The target is a putative pre-16S rRNA nuclease from a Candidatus Saccharibacteria bacterium.

Target sequence: MASTTMQTQINNIFGLDVGNKRVGIAMANTLARLSSPHITLVRDEEFWSKLDNLISEEMVSVLVVGLPRNLDGEDTAQTLATREFVAELKEHFSGEIVMQDEALTSIKAEQELSSRKTQFSKADIDSLAATYILDDYLNEMARG

Starting minibinder: MSGFERAKQRTIRELRVIVKYLKRKAFDLKIEVDNDPGNSGIRMEHEITKLQVATLNSILIKVILL

Structure prediction before any mutation:
Amino acid sequence: MASTTMQTQINNIFGLDVGNKRVGIAMANTLARLSSPHITLVRDEEFWSKLDNLISEEMVSVLVVGLPRNLDGEDTAQTLATREFVAELKEHFSGEIVMQDEALTSIKAEQELSSRKTQFSKADIDSLAATYILDDYLNEMARG
Amino acid sequence: MSGFERAKQRTIRELRVIVKYLKRKAFDLKIEVDNDPGNSGIRMEHEITKLQVATLNSILIKVILL
């Protein structure tokens, strides 16, 4: 373990775009405040162990979970499913969990990828959407 | 704000622009690699771009801490 790697990763955070079948993950350093897509995990029987490993490997201290609501800011079935995921997440992660209001992040990610004329996967949409969630969080921190 | 601090903040802004661009390029290249995994040229460009991101992101953090 290199001391330089340890110091540069001490402020790492994940953004999570939670879906029924997959969780898109983005990562950023809070000093640099630049997010990037990281990985998309399938919500299978190994999901929690894989997430724990990623959190440990990247020394993540904060999880920012997108809380999807409709355009009027009201809860939907997806909102409730996300709250249930966060309740379960708290059993696996003792650090800080932040719920970030989000709207249209998956739509924005799909539109962006579609404009590039290359084939992309649902996993690509999910990890890119997670960057929008993380960017919104980081921008709010910079203001405040 | 001192002249040093003004130059530092300008450097941070410029590095953030470059790193942001390279992070997006690396993501786009990853998608291209996935679509054409036998293309060693695209794989090499992807790896070089990831190295550029790692290096410049590290430099950006060091400048912030000055």

Every structure and every change in binding here is computed from a model of the interface, not measured.

## Asp28→Tyr

The binder's Asp28 lies against the target's Arg116 and forms a salt bridge with it. Is the binder predicted to be worse after Asp28→Tyr? No, it binds better in the model, and this variant becomes the running best. Tyrosine hydrogen-bonds to the target's Glu112 and packs against Glu112, Leu113 and Arg116. That broader coverage probably outweighs the lost charge pair.

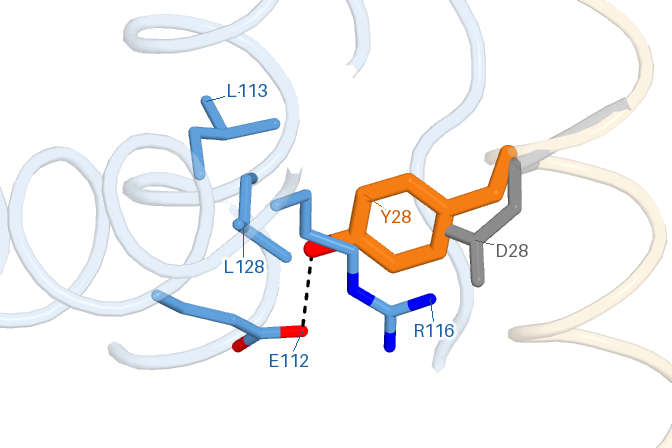
Asp28→Tyr near the target's Glu112, Leu113 and Arg116, with the old side chain gray, the new one orange and target residues blue. These views use one predicted model apiece and draw its polar contacts as dashes; some don't hold up in repeat predictions, and the text doesn't count them.

## Arg24→Gln + Phe27→Arg

On the binder's first helix, Arg24 pairs with the target's Glu112 and touches Leu128, while Phe27 sits against Pro37, Leu113, Asp124 and Leu128. In which direction does Arg24→Gln + Phe27→Arg push predicted binding? Steeply downward. The model cannot place the variant reliably. A charge on that largely nonpolar patch is a plausible cause, though the two substitutions cannot be separated here.

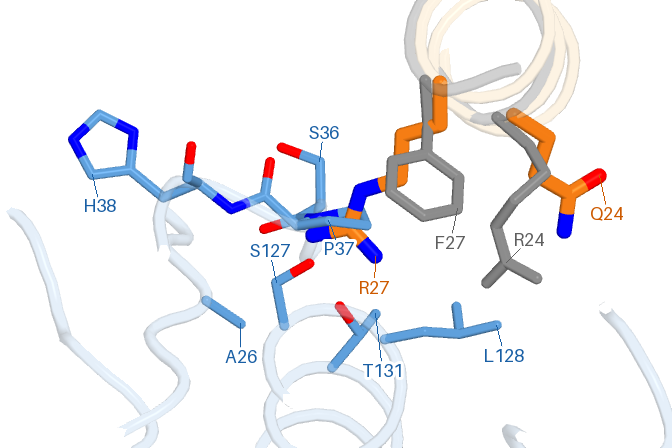
Arg24→Gln + Phe27→Arg laid onto the earlier design's pose, near the target's Pro37, Ser127 and Leu128.

## Val19→Met

The binder's Val19 rests on the target's Leu34. Does Val19→Met weaken the interaction? Yes, the prediction is weaker. Methionine still touches Leu34, but the binder's Lys23 loses its hydrogen bond to that residue's backbone. The longer side chain may unsettle the local fit.

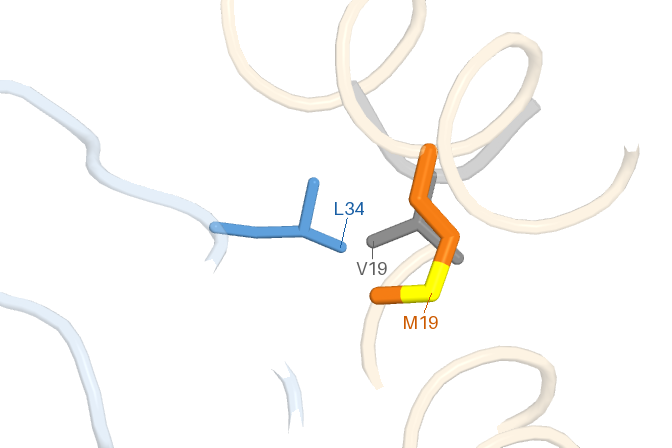
Val19→Met beside the target's Leu34.

## Tyr28→Asn

The binder's Tyr28 spans the target's Glu112, Leu113 and Arg116. Would we regret ordering Tyr28→Asn? Probably; predicted binding gets worse. Asparagine keeps only the contact with Arg116, and the binder's Phe27 loses the target's Leu113. A short polar side chain apparently cannot cover what the ring does.

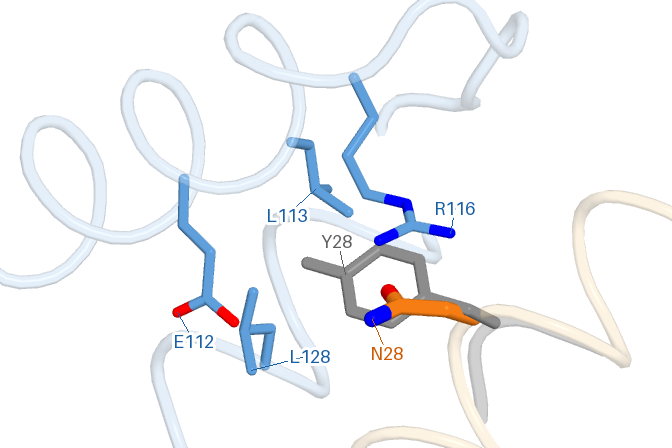
Tyr28→Asn near the target's Glu112, Leu113 and Arg116.

## Leu60→Ala

On the binder's second helix, Leu60 meets the target's Ala32. Is Leu60→Ala worth synthesizing for tighter binding? No, it is predicted to bind far worse. Alanine makes no lasting contact with the target, and the binder's Ile61 loses the target's Ile10. Leucine's bulk probably fills space that a methyl group leaves empty.

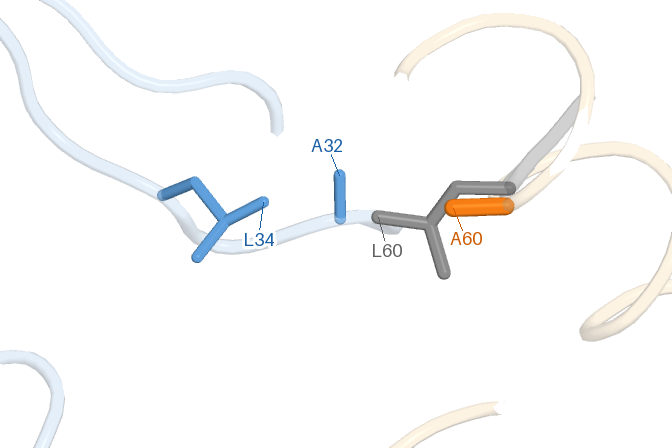
Leu60→Ala beside the target's Ala32 and Leu34.

## Arg24→Trp

The binder's Arg24 has a salt bridge to the target's Glu112 and leans on Leu128. Is the binder worse after Arg24→Trp than the running best? Yes, the model has it binding worse. Tryptophan keeps Leu128 but gives up the salt bridge, while the binder's Phe27 loses the target's Asp124 and Leu128. The rigid ring may crowd its neighbor out of position.

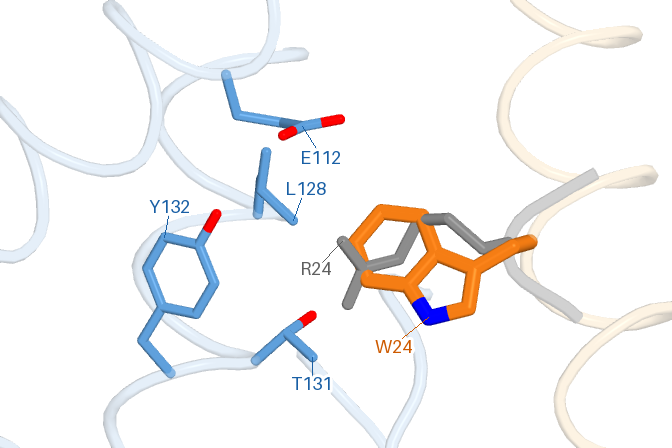
Arg24→Trp near the target's Glu112 and Leu128.

## Ile31→Val

The binder's Ile31 fits against the target's Thr118 and Asp124. Which way does Ile31→Val move predicted binding? Downward. Valine keeps both partners and adds the target's Phe120, but the binder's Phe27 loses the target's Leu113. Removing even one carbon seems to rearrange the surrounding packing.

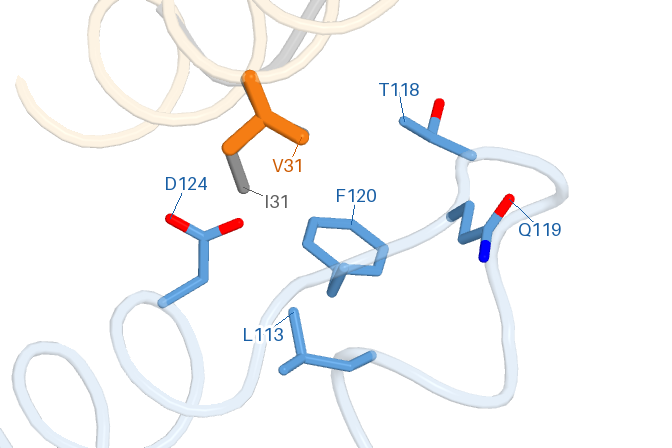
Ile31→Val among the target's Thr118, Phe120 and Asp124.

## Ile31→Thr

Again we start from the binder's Ile31, against the target's Thr118 and Asp124. Does Ile31→Thr weaken the interaction? Yes, in the model it does. Threonine touches Thr118 and Phe120 but not Asp124, and the binder's Phe27 again loses the target's Leu113. Since nonpolar valine also falls short, size probably matters here, whatever the hydroxyl adds to the cost.

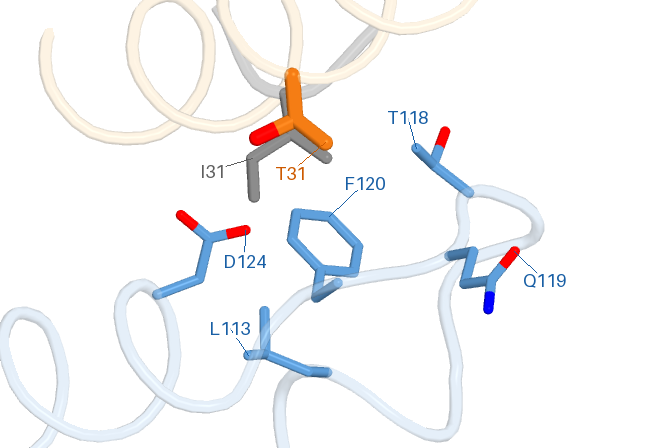
Ile31→Thr among the target's Thr118, Phe120 and Asp124.

## Lys23→Met

The binder's Lys23 lies along the target's Leu34 and Ser36 and hydrogen-bonds to the Leu34 backbone. Would we regret ordering Lys23→Met? No, it improves predicted binding and joins Tyr28 in the running best. Methionine keeps the packing without the hydrogen bond, and the binder's Arg16 gains a bond to the backbone of the target's Arg33. Methionine likely offers the same nonpolar reach with no charge to strip of water.

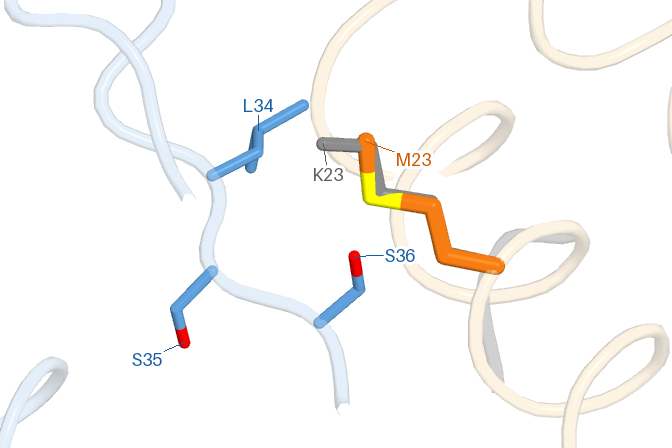
Lys23→Met beside the target's Leu34, Ser35 and Ser36.

## Asn35→Thr

The binder's Asn35 hydrogen-bonds to the backbone of the target's Gln119. Is Asn35→Thr worth making for tighter binding? Probably not; predicted binding looks unchanged, so asparagine stays. Threonine only grazes Gln119, which suggests that the hydrogen bond contributes little.

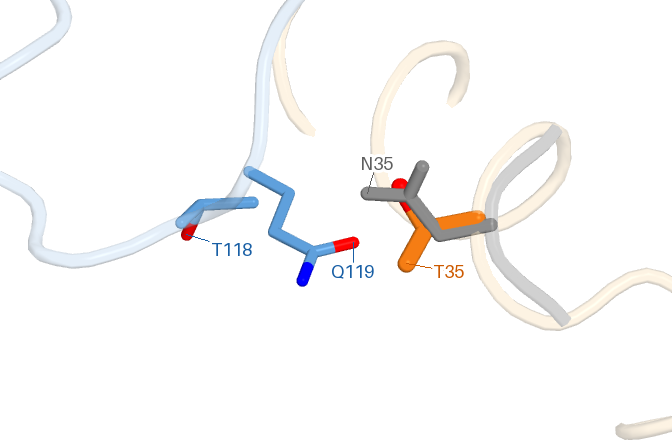
Asn35→Thr near the target's Thr118 and Gln119.

## Phe27→Leu

The binder's Phe27 contacts the target's Pro37, Leu113, Asp124 and Leu128. Does Phe27→Leu leave a worse binder than the running best? Yes, it is expected to bind worse. Leucine reaches only Pro37 and Leu128, and the binder's Tyr28 also loses the target's Leu113. Being nonpolar is apparently not enough, and the site seems to need the ring's breadth.

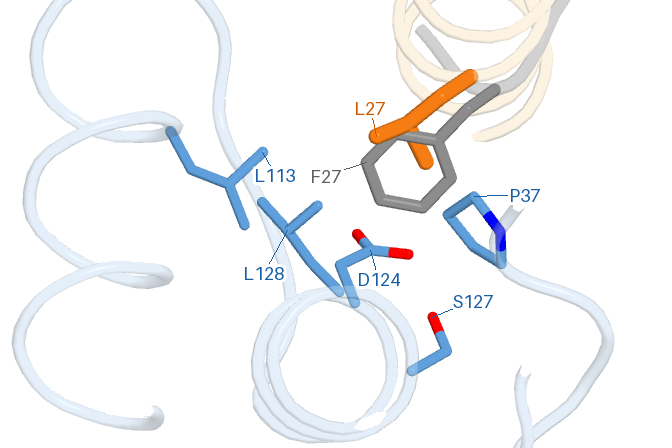
Phe27→Leu among the target's Pro37, Leu113, Asp124 and Leu128.

## Leu65→His

Near the end of the binder's second helix, Leu65 touches the target's Thr8 and Leu31. In which direction does Leu65→His push predicted binding? Downward. Histidine leaves both and meets the target's Met6 instead. The polar ring is probably a poor partner for the target's Leu31.

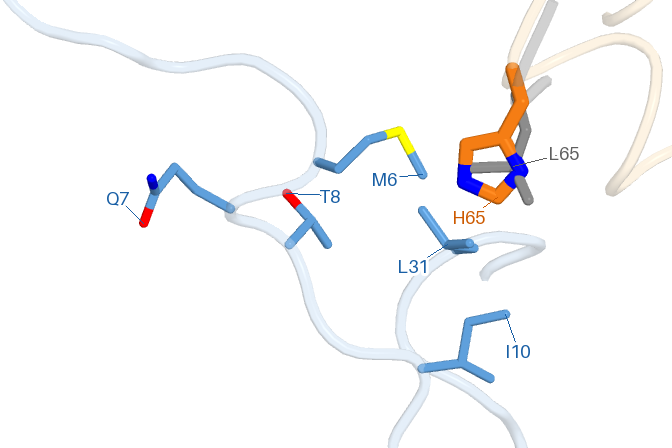
Leu65→His near the target's Met6, Thr8 and Leu31.

## Phe27→Lys

We return to the binder's Phe27, seated on the target's Pro37, Leu113, Asp124 and Leu128. Does Phe27→Lys weaken the predicted interaction? Yes, severely, and no trustworthy bound arrangement emerges. Even with Asp124 nearby, a flexible charged chain seems unable to replace the ring. This suggests that Phe27→Arg could account for the earlier double variant's result.

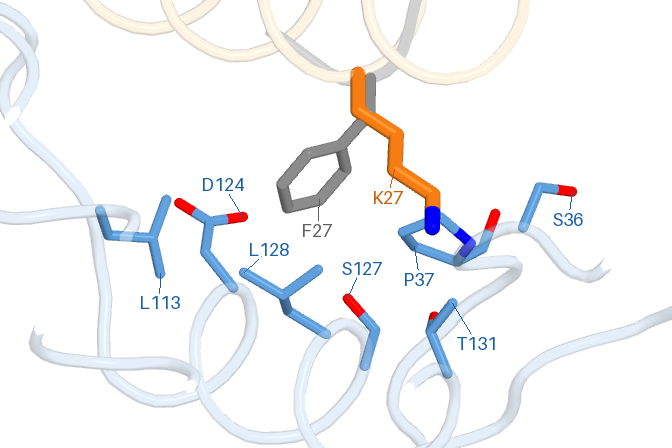
Phe27→Lys laid onto the earlier design's pose, near the target's Pro37, Leu113, Asp124 and Leu128.

## Ile31→Tyr

The binder's Ile31 still sits against the target's Thr118 and Asp124. Would we regret ordering Ile31→Tyr? Very likely; predicted binding is far worse. Tyrosine adds packing on the target's Gln119 and Phe120 and a hydrogen bond to the Gln119 backbone, yet the binder's Phe27 loses the target's Leu113 and Leu128. Smaller and larger replacements alike disturb Phe27, so isoleucine's shape may be what keeps that ring seated.

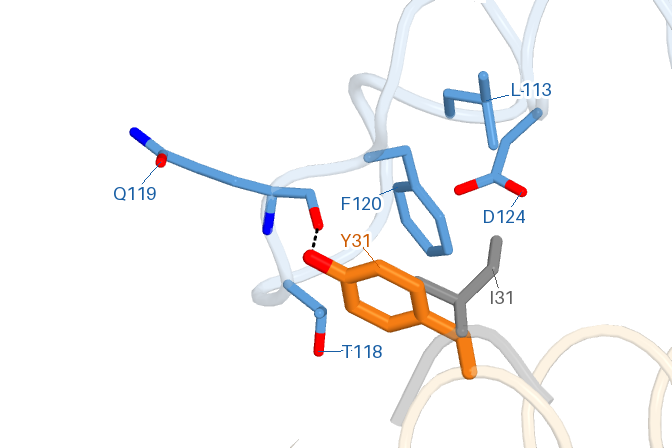
Ile31→Tyr among the target's Thr118, Gln119, Phe120 and Asp124.

## Met23→Glu

The binder's Met23 covers the target's Leu34 and Ser36. Is Met23→Glu worth synthesizing? No, the model expects much weaker binding. Glutamate keeps only Ser36, and the binder's Arg16 loses its bond to the backbone of the target's Arg33. Lysine and methionine both offer Leu34 a long nonpolar stretch, whereas glutamate probably brings its charge too close.

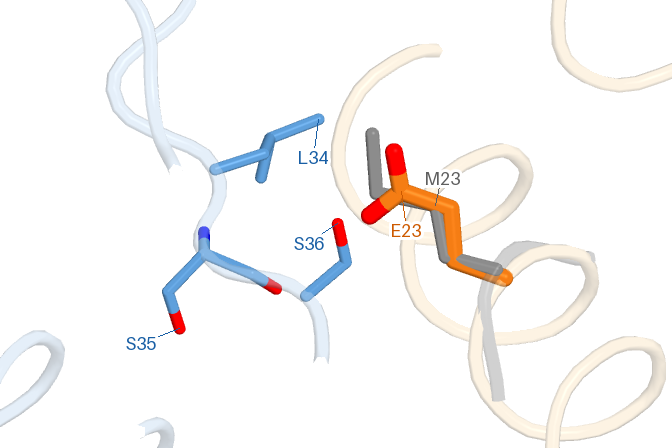
Met23→Glu beside the target's Leu34 and Ser36.

## Leu65→Ile

The binder's Leu65 rests on the target's Thr8 and Leu31. Is the binder worse after Leu65→Ile than the running best? No, it is predicted to bind about the same, and leucine is retained. Isoleucine loses Thr8 but keeps Leu31. Set beside histidine, this points to the target's Leu31 as the partner that matters.

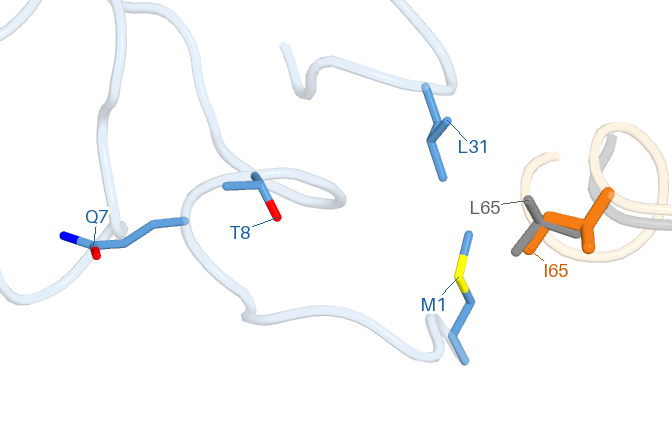
Leu65→Ile near the target's Thr8 and Leu31.

## Tyr28→Gln + Ile64→Leu

The binder's Tyr28 engages the target's Glu112, Leu113 and Arg116, while its Ile64 only brushes the target's Leu31 and Ala32. Which way does Tyr28→Gln + Ile64→Leu move predicted binding? Sharply downward. Glutamine keeps Arg116 and hydrogen-bonds to the target's Thr118 but abandons Glu112 and Leu113, and Leu64 settles on the target's Leu31. Losing the ring probably contributes, as with asparagine, though the share due to Leu64 is unknown.

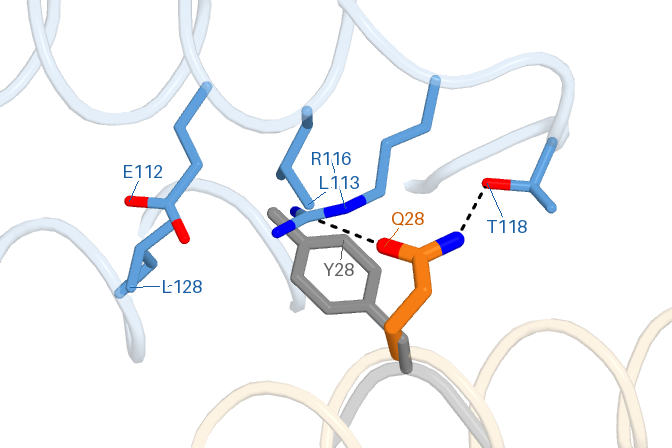
Tyr28→Gln near the target's Glu112, Leu113, Arg116 and Thr118.

## Arg24→Met

The binder's Arg24 pairs with the target's Glu112 and touches Leu128. Does Arg24→Met weaken the interaction? No, it is essentially unaffected in the model, and arginine stays. Methionine gives up both partners for the target's Pro37, while the binder's Lys20 gains a hydrogen bond to the backbone of the target's Ser35. The salt bridge thus looks replaceable, and tryptophan's trouble was more likely its bulk.

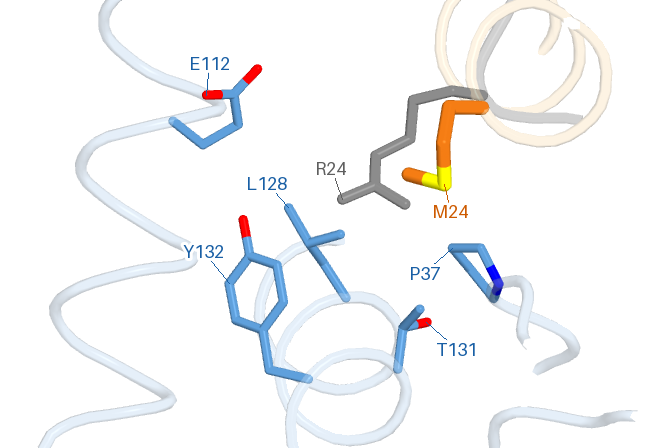
Arg24→Met near the target's Pro37, Glu112 and Leu128.

## Asp34→Arg + Asn57→Glu

The binder's Asp34 has no stable contact with the target, and its Asn57 merely skims the target's Asn29, Ala32 and Leu34. Would we regret ordering Asp34→Arg + Asn57→Glu? No, predicted binding improves, and both enter the running best. Arg34 forms a salt bridge with the target's Asp124, while Glu57 hydrogen-bonds to Asn29 and packs against Ala32. The binder's Lys20 also gains a bond to the backbone of the target's Ser35. Longer side chains appear to reach complementary partners, but neither substitution can be credited alone.

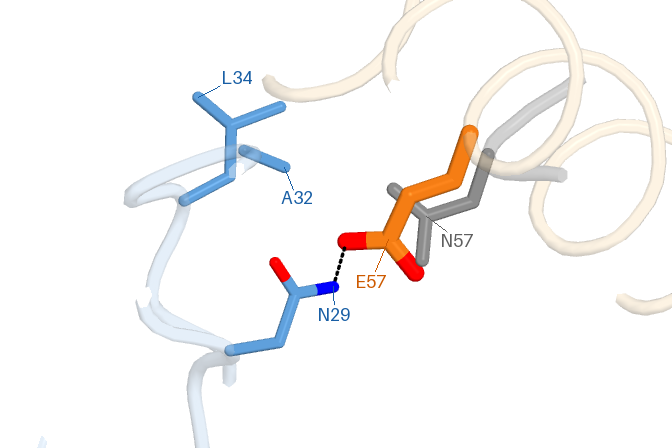
Asn57→Glu near the target's Asn29, Ala32 and Leu34.

## What does this target want from a binder?

The best design overall carries Lys23→Met + Asp28→Tyr + Asp34→Arg + Asn57→Glu. It is predicted to bind far better than the starting design, with a confidently modelled interface.

Final sequence: MSGFERAKQRTIRELRVIVKYLMRKAFYLKIEVRNDPGNSGIRMEHEITKLQVATLESILIKVILL

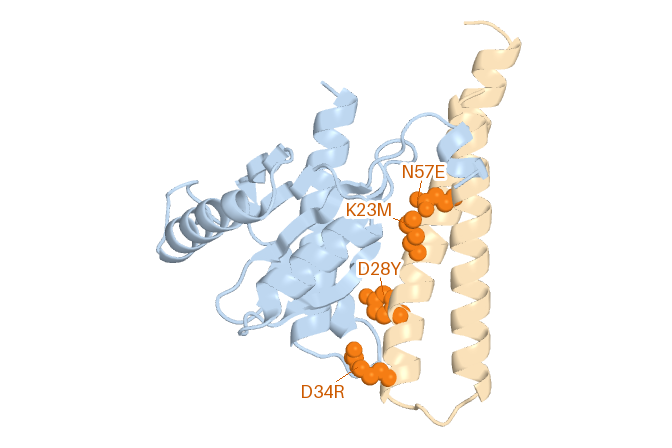
The whole final complex, with the target pale blue, the binder pale orange and side chains that differ from the start as orange spheres.

On the binder's first helix, the predictions favor two aromatic rings: Phe27 on the target's Pro37, Leu113 and Leu128, and Tyr28 across Glu112, Leu113 and Arg116. Beside them, binder position 31 does best as isoleucine. The target's Leu34 is best met by a compact Val19 and a long, uncharged Met23. On the second helix, the predictions favor Leu60 against the target's Ala32, and leucine or isoleucine at 65 against the target's Leu31.

Around these nonpolar contacts, the model favors the binder's Arg34 and Glu57, tested only together, facing the target's Asp124 and Asn29 respectively. Binder position 24 accepts arginine or methionine, and position 35 asparagine or threonine.

The predictions argue against a positive charge or a smaller side chain at binder position 27, glutamate at 23, small polar residues at 28, alanine at 60, histidine at 65, and extra bulk at 19, 24 or 31. A new contact is no guarantee of a predicted gain, especially when it comes at the expense of Phe27's packing.